The target is a DUF2187 domain-containing protein from Planococcaceae.

Target sequence: MEPTKKFRVVYHFGAGVEAISTVEADTPKQAVSGLDADDFREFIGDHNTYYQFKMSEVKMVSVTEVTEDQ

Starting nanobody binder: EVQLVESGGGLVQAGGSLRLFCAASGFDISRHAMSWLRQAPGKRREWVALIGIVGSTEYADSVKDRFTISRDNAKNTVSLQMNSLKPEDTAIYFCARIPPSFLSRSEKYIDYWGQGTQVTVSS

In silico complex, binder last:
Amino acid sequence: MEPTKKFRVVYHFGAGVEAISTVEADTPKQAVSGLDADDFREFIGDHNTYYQFKMSEVKMVSVTEVTEDQ
Amino acid sequence: EVQLVESGGGLVQAGGSLRLFCAASGFDISRHAMSWLRQAPGKRREWVALIGIVGSTEYADSVKDRFTISRDNAKNTVSLQMNSLKPEDTAIYFCARIPPSFLSRSEKYIDYWGQGTQVTVSS
């Protein structure tokens, strides 16, 4: 079984407001799969900040693969 | 291997209490929202309770103020305290894992299920 990749998923709310989560997935599509406007997200981000937000308030989601030496 | 094993079910008189436990193995429960769902005979499975990674909770209206979901990250368990039980609470109760970063009542996001534990409430 090949290792699961890591992806940096950024939820953009506009005006530079962001929430960032690192997830394990095999592809970028899997890292963001199951997005639903009625769905909430939660995670602990950088500096131990807890995020909880409704997907309907997100303007854009971006995904970048995290490589070993980042 | 991810496993969820429910326990604590049984037969109880109306007005009584039960506490269900869900033992998780193969993953760190602290990184996941967790849910309880139930299925009564001949009925569709319904969501009962949700607990987020920092302990926020949500409940179906039918069980609010009677049921309490809690988590013990050190023991890798989730529990459901059920008070003031009614015959309509009779069902198989399932512990369910929600993928990281999701906080949802919907069973379509559930990636692992327990096998369930039977709760029977007699009148």

Nothing here is measured in an assay; all structures and effects on binding are a model's predictions.

The first design puts Leu103→Tyr/Lys108→Ala into the binder's CDR3, and predicted affinity falls. In the starting nanobody, Leu103 lies against target Phe40, Glu42 and Gln52, while Lys108 forms a salt bridge with target Asp36. The mutant has no reliable pose, so either the bulkier ring or the lost charge could be responsible. The start remains the reference, the best design so far.

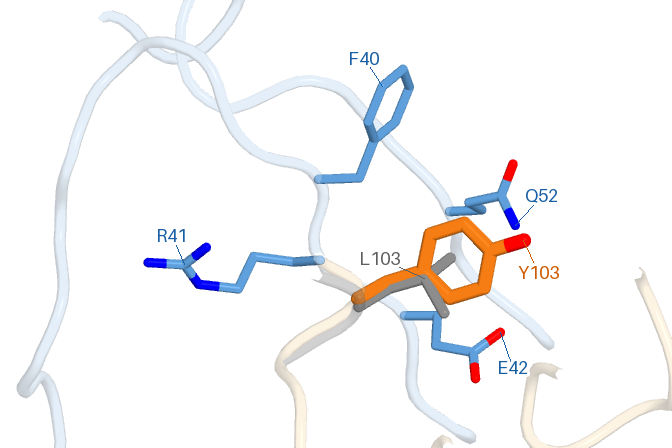
Leu103→Tyr near target Phe40, Glu42 and Gln52, with the old side chain gray, the new one orange and target residues blue. Throughout, dashed lines are the polar contacts of just the one model drawn; the text goes by what most predictions agree on, which may be fewer bonds.

With Phe102→His/Leu103→Asp, predicted affinity also falls. Binder Phe102 normally rests on target Gly34 and Arg41. The new contacts are uncertain, but both mutations make hydrophobic side chains polar, and the aspartate may be repelled by target Glu42.

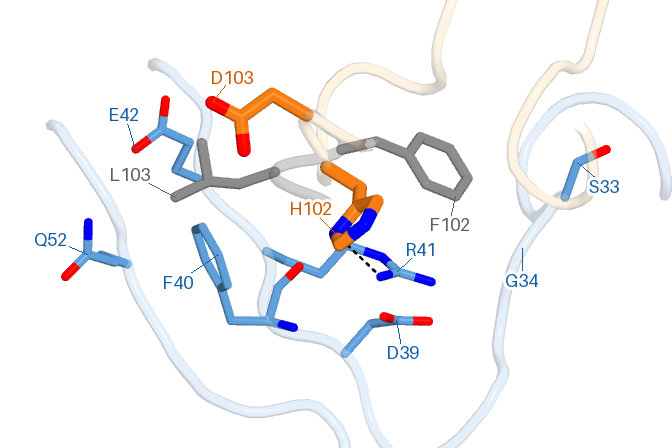
Phe102→His/Leu103→Asp beside target Gly34, Phe40, Arg41 and Glu42.

Gly52→Ser/Ile53→Met, in CDR2, raises predicted affinity and becomes the reference. Like isoleucine, binder Met53 makes a backbone hydrogen bond to target Glu42 and leans on target Glu42 and Tyr50, but it trades target Phe43 for Ile44. Binder Ser52 only grazes the surface. In CDR3, Ser101 and Ser104 gain packing against target Arg41 and Asp39, respectively. The binder may seat better overall, though neither mutation can be credited alone.

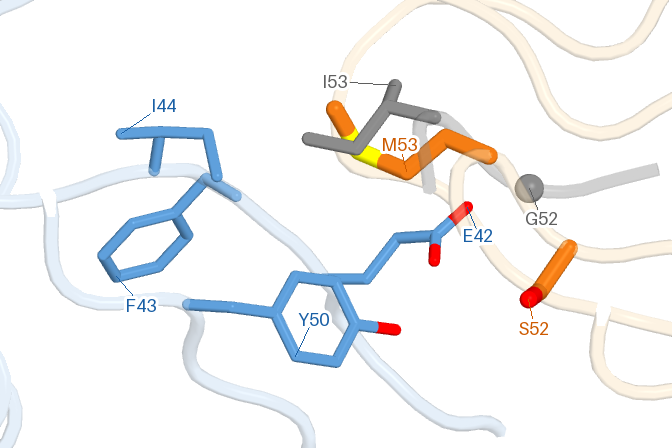
Gly52→Ser/Ile53→Met with target Glu42, Phe43, Ile44 and Tyr50.

Met53→Arg/Ser101→Lys brings a steep fall in predicted affinity. In the reference, binder Ser101 hydrogen-bonds to target Arg41 and pairs backbone to backbone with target Glu42. The mutant cannot be placed confidently. Lysine may be repelled by target Arg41, and arginine may suit methionine's largely hydrophobic site poorly.

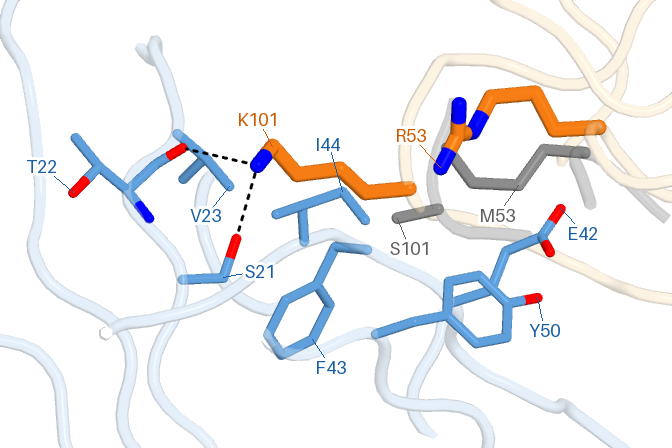
Met53→Arg/Ser101→Lys among target Ser21, Glu42, Phe43 and Tyr50.

For Ser101→Asp/Tyr109→Phe, predicted affinity again falls sharply. Binder Tyr109, in CDR3, lies against target Leu35 and Asp39 and hydrogen-bonds to Asp39 and the Asp36 backbone. Phenylalanine lacks the hydroxyl, a plausible cost beside this acidic loop. With no dependable pose, the new aspartate's share is unknown.

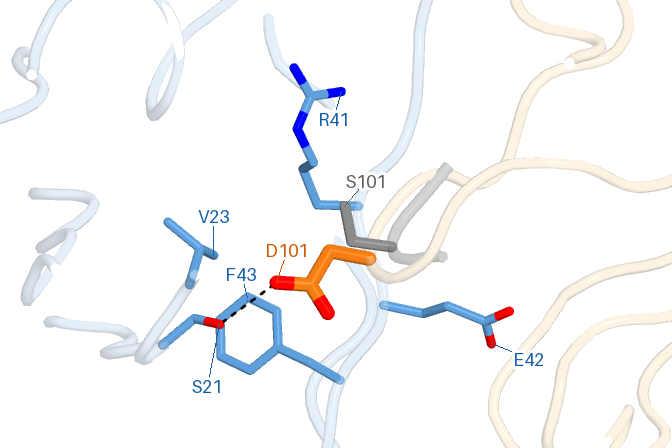
Ser101→Asp near target Ser21, Arg41, Glu42 and Phe43.

The single CDR3 mutation Ser106→Lys produces a large rise in predicted affinity. Serine has no lasting contact with the target, whereas lysine forms salt bridges with target Asp36, Asp38 and Asp39 and lies along Asp39. Its length and positive charge appear well matched to this cluster of carboxylates. The design becomes the reference.

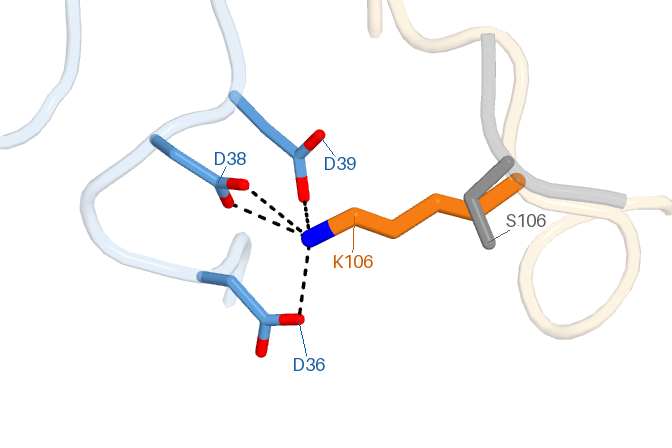
Ser106→Lys with target Asp36, Asp38 and Asp39.

Ser52→Gly/Leu103→Ala lowers predicted affinity greatly and leaves the pose unresolved. Binder Ser52 only brushes target Glu42 and Tyr50, while Leu103 covers target Phe40, Glu42 and Gln52. Losing the leucine's packing seems the likelier cause, although the pair does not separate the effects.

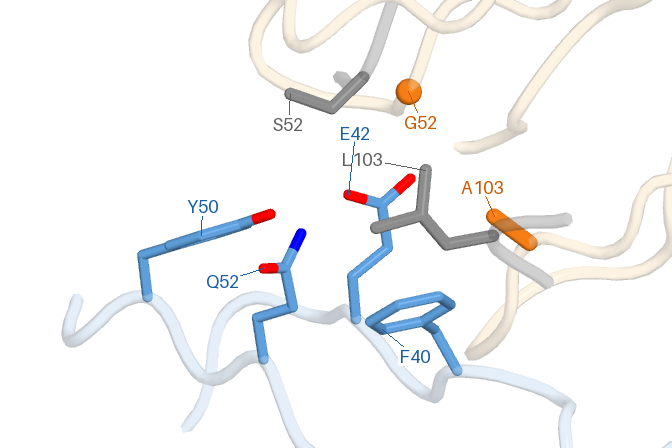
Ser52→Gly/Leu103→Ala beside target Phe40, Glu42, Tyr50 and Gln52.

Next comes Leu103→Val/Ser104→Asp, and predicted affinity falls far below the reference. Binder Ser104 hydrogen-bonds to target Asp39, so an aspartate there would probably set like charges together. Valine may also be too short to reach leucine's partners. No trustworthy pose is available to check either idea.

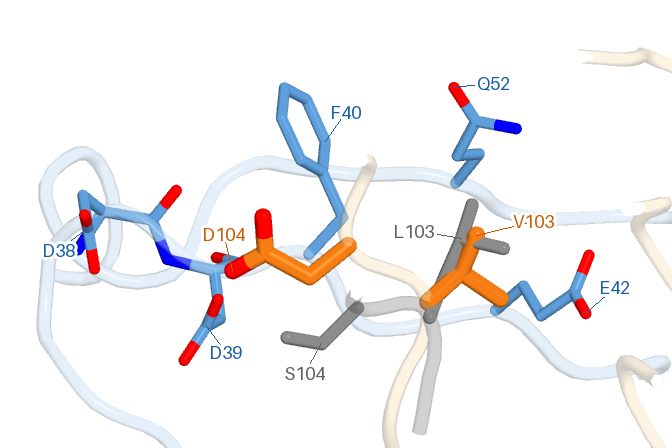
Leu103→Val/Ser104→Asp laid onto the reference pose, near target Asp38, Asp39, Phe40 and Glu42.

Under Ser56→Gly/Tyr109→Ile, predicted affinity drops steeply. Isoleucine keeps none of tyrosine's packing or hydrogen bonds with target Leu35, Asp36 and Asp39. Binder Phe102 also shifts from target Leu35 to Arg41, and binder Ser104 loses its packing on target Asp39, suggesting that tyrosine helps position CDR3. The CDR2 glycine gives up only a glancing contact with target Gln52, though it may contribute too.

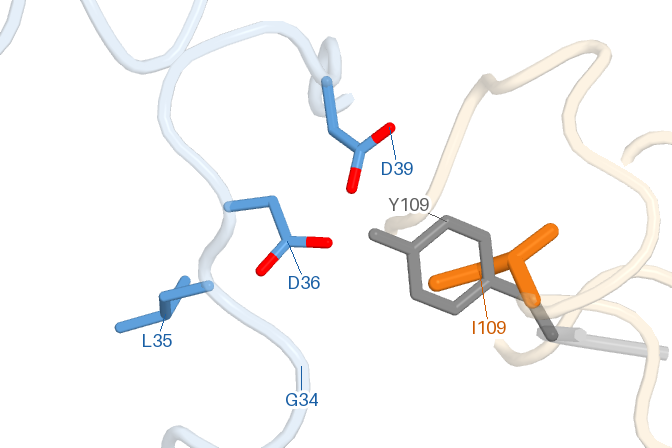
Tyr109→Ile with target Gly34, Leu35, Asp36 and Asp39.

Ser104→Asn alone causes a large fall in predicted affinity. Serine both touches and hydrogen-bonds to target Asp39, while the mutant's placement is uncertain. Since asparagine can also donate hydrogen bonds, the site probably depends on serine's small size or geometry as well as its polarity.

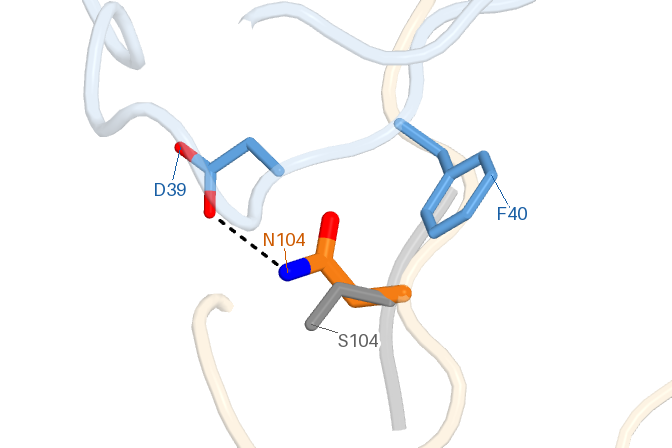
Ser104→Asn next to target Asp39 and Phe40.

With Met53→Ile/Ser101→Glu, predicted affinity rises. Binder Glu101 keeps the backbone pairing with target Glu42 and the packing on target Arg41 and Phe43. It replaces serine's hydrogen bond to Arg41 with a salt bridge and adds a hydrogen bond to target Ser21. Binder Ile53 meets target Phe43 and Ile44 as well as Glu42 and Tyr50, methionine's partners in the outgoing reference. Charge pairing and broader packing may both help, and both mutations enter the reference.

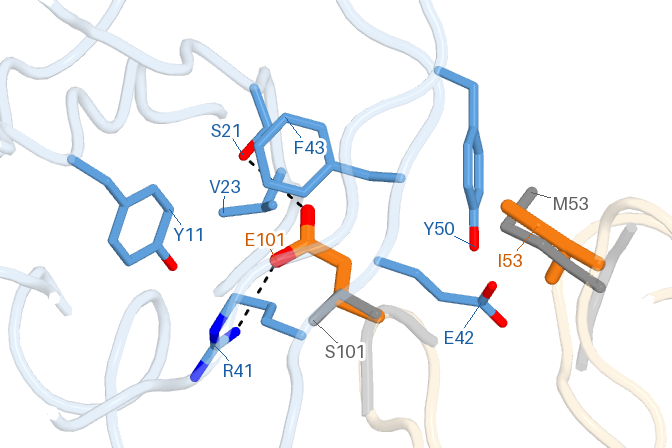
Met53→Ile/Ser101→Glu among target Ser21, Arg41, Glu42, Phe43 and Tyr50.

Phe102→Ile/Leu103→Met lowers predicted affinity. Binder Phe102 spans target Gly34 and Leu35, but isoleucine reaches only Leu35, and binder Tyr109 loses a hydrogen bond to target Asp36. Methionine retains leucine's partners, including the backbone bond with target Phe40. The contacts point toward the missing ring, without clearing methionine.

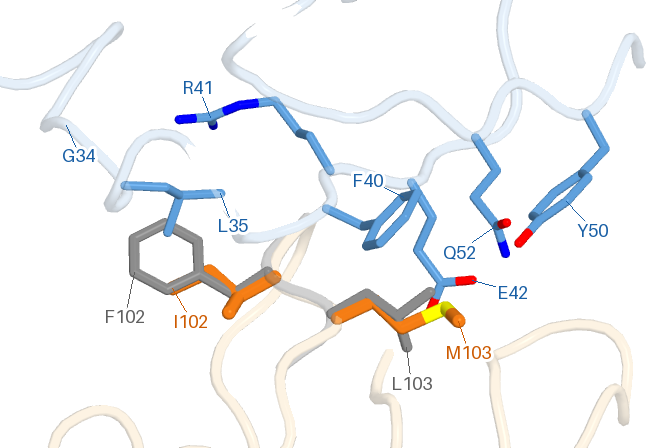
Phe102→Ile/Leu103→Met beside target Gly34, Leu35, Phe40, Glu42 and Gln52.

The Ser52→Arg/Glu101→Ala design shows a sharp fall in predicted affinity and no settled pose. Alanine cannot reproduce glutamate's bonds to target Arg41 and Ser21. Arginine might seem a good partner for target Glu42, but it may not fit the space that binder Ser52 occupies.

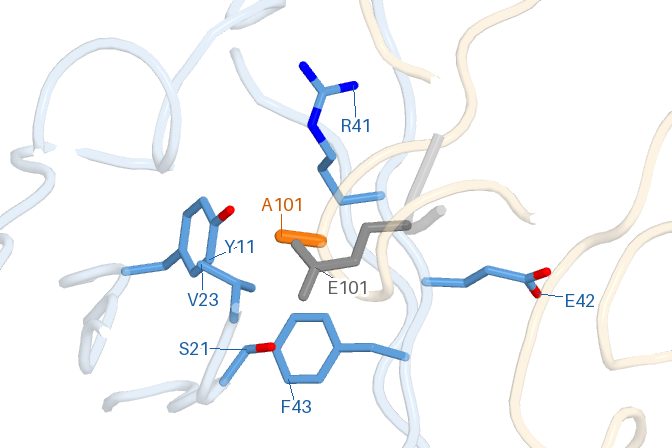
Glu101→Ala near target Ser21, Arg41, Glu42 and Phe43.

Leu103→Ala/Tyr109→Asn sends predicted affinity far down. The new contacts cannot be read with confidence, but both side chains shrink. This presumably weakens CDR3's hold on the target strands at Phe40, Glu42 and Gln52 and on the target loop at Leu35 and Asp39.

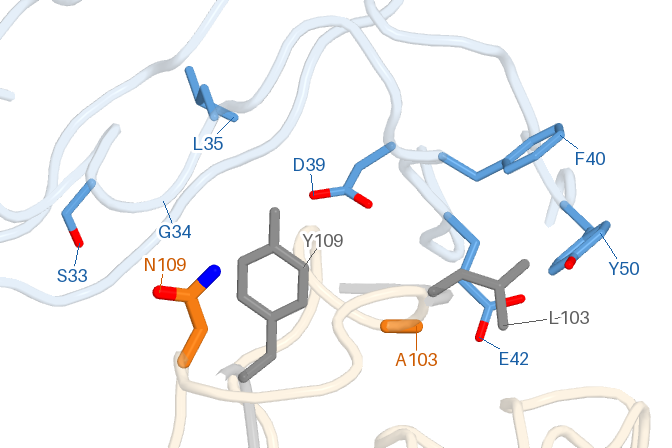
Leu103→Ala/Tyr109→Asn with target Leu35, Asp39, Phe40 and Glu42.

On its own, Ser52→Trp makes predicted affinity fall steeply. Serine's faint contacts with target Glu42 and Tyr50 hardly explain so large a loss, and the mutant yields no reliable structure of the complex. The indole may crowd the interface or distort CDR2, which would also fit the arginine design.

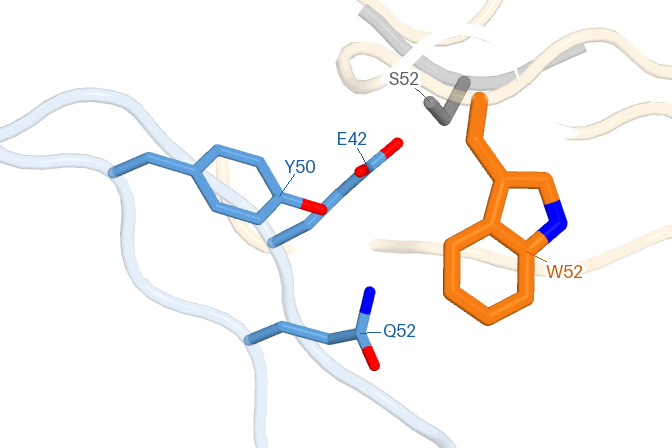
Ser52→Trp beside target Glu42, Tyr50 and Gln52.

For Glu101→Tyr, predicted affinity falls. Tyrosine preserves the backbone pairing with target Glu42, rests on target Val23 and Phe43, and hydrogen-bonds to the backbone of target Thr22. These contacts apparently do not repay the lost salt bridge to target Arg41 and hydrogen bond to target Ser21.

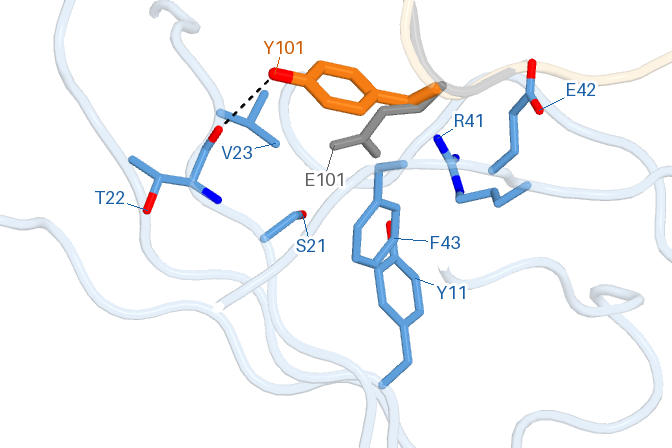
Glu101→Tyr among target Ser21, Thr22, Val23, Arg41 and Phe43.

Ala33→Tyr/Lys108→Thr gives a large fall in predicted affinity. Binder Ala33, in CDR1, just reaches target Glu42 and may have little room for a ring, while threonine cannot replace lysine's salt bridge to target Asp36. The pose is uncertain, and either mutation could account for the loss.

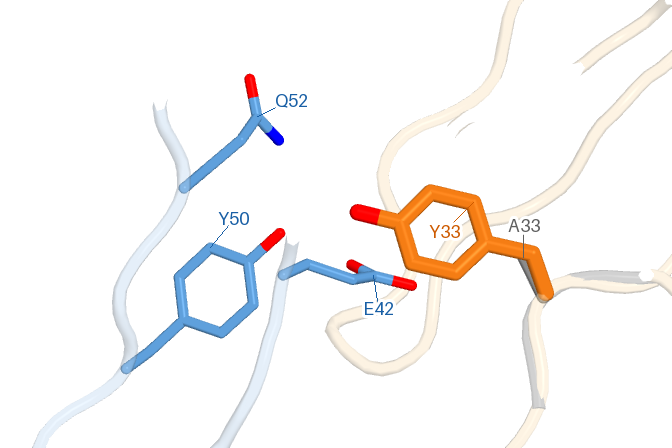
Ala33→Tyr laid onto the reference pose, near target Glu42, Tyr50 and Gln52.

The best design overall is the reference established by Met53→Ile/Ser101→Glu. It differs from the start by Gly52→Ser/Ser101→Glu/Ser106→Lys, with far higher predicted affinity and a confidently modelled interface.

Final sequence: EVQLVESGGGLVQAGGSLRLFCAASGFDISRHAMSWLRQAPGKRREWVALISIVGSTEYADSVKDRFTISRDNAKNTVSLQMNSLKPEDTAIYFCARIPPEFLSRKEKYIDYWGQGTQVTVSS

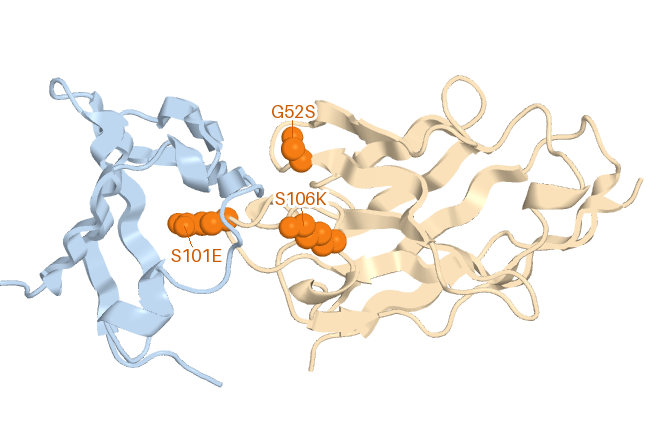
The whole final complex, with the target pale blue, the binder pale orange and side chains that differ from the start as orange spheres.

The predictions favor a CDR3 that pairs its backbone at positions 101 and 103 with target Glu42 and Phe40, and matches the charges nearby. The target's acidic loop, with Asp36, Asp38 and Asp39, suits binder lysine at 106, the clearest single gain, along with lysine at 108, a small serine at 104 and tyrosine at 109. Target Arg41 and Ser21 suit glutamate at binder 101. For packing, the favored binder residues are Phe102 and Leu103 in CDR3, plus Ile53 and Val54 against target Tyr50.

The predictions argue against bulk at binder 52, asparagine at 104 and tyrosine in place of Glu101. On the weaker evidence of paired mutations, they also discourage acidic residues at binder 103 or 104, basic ones at 53 or 101, a large residue at 33, shortening Leu103, and giving up Phe102, Lys108 or Tyr109.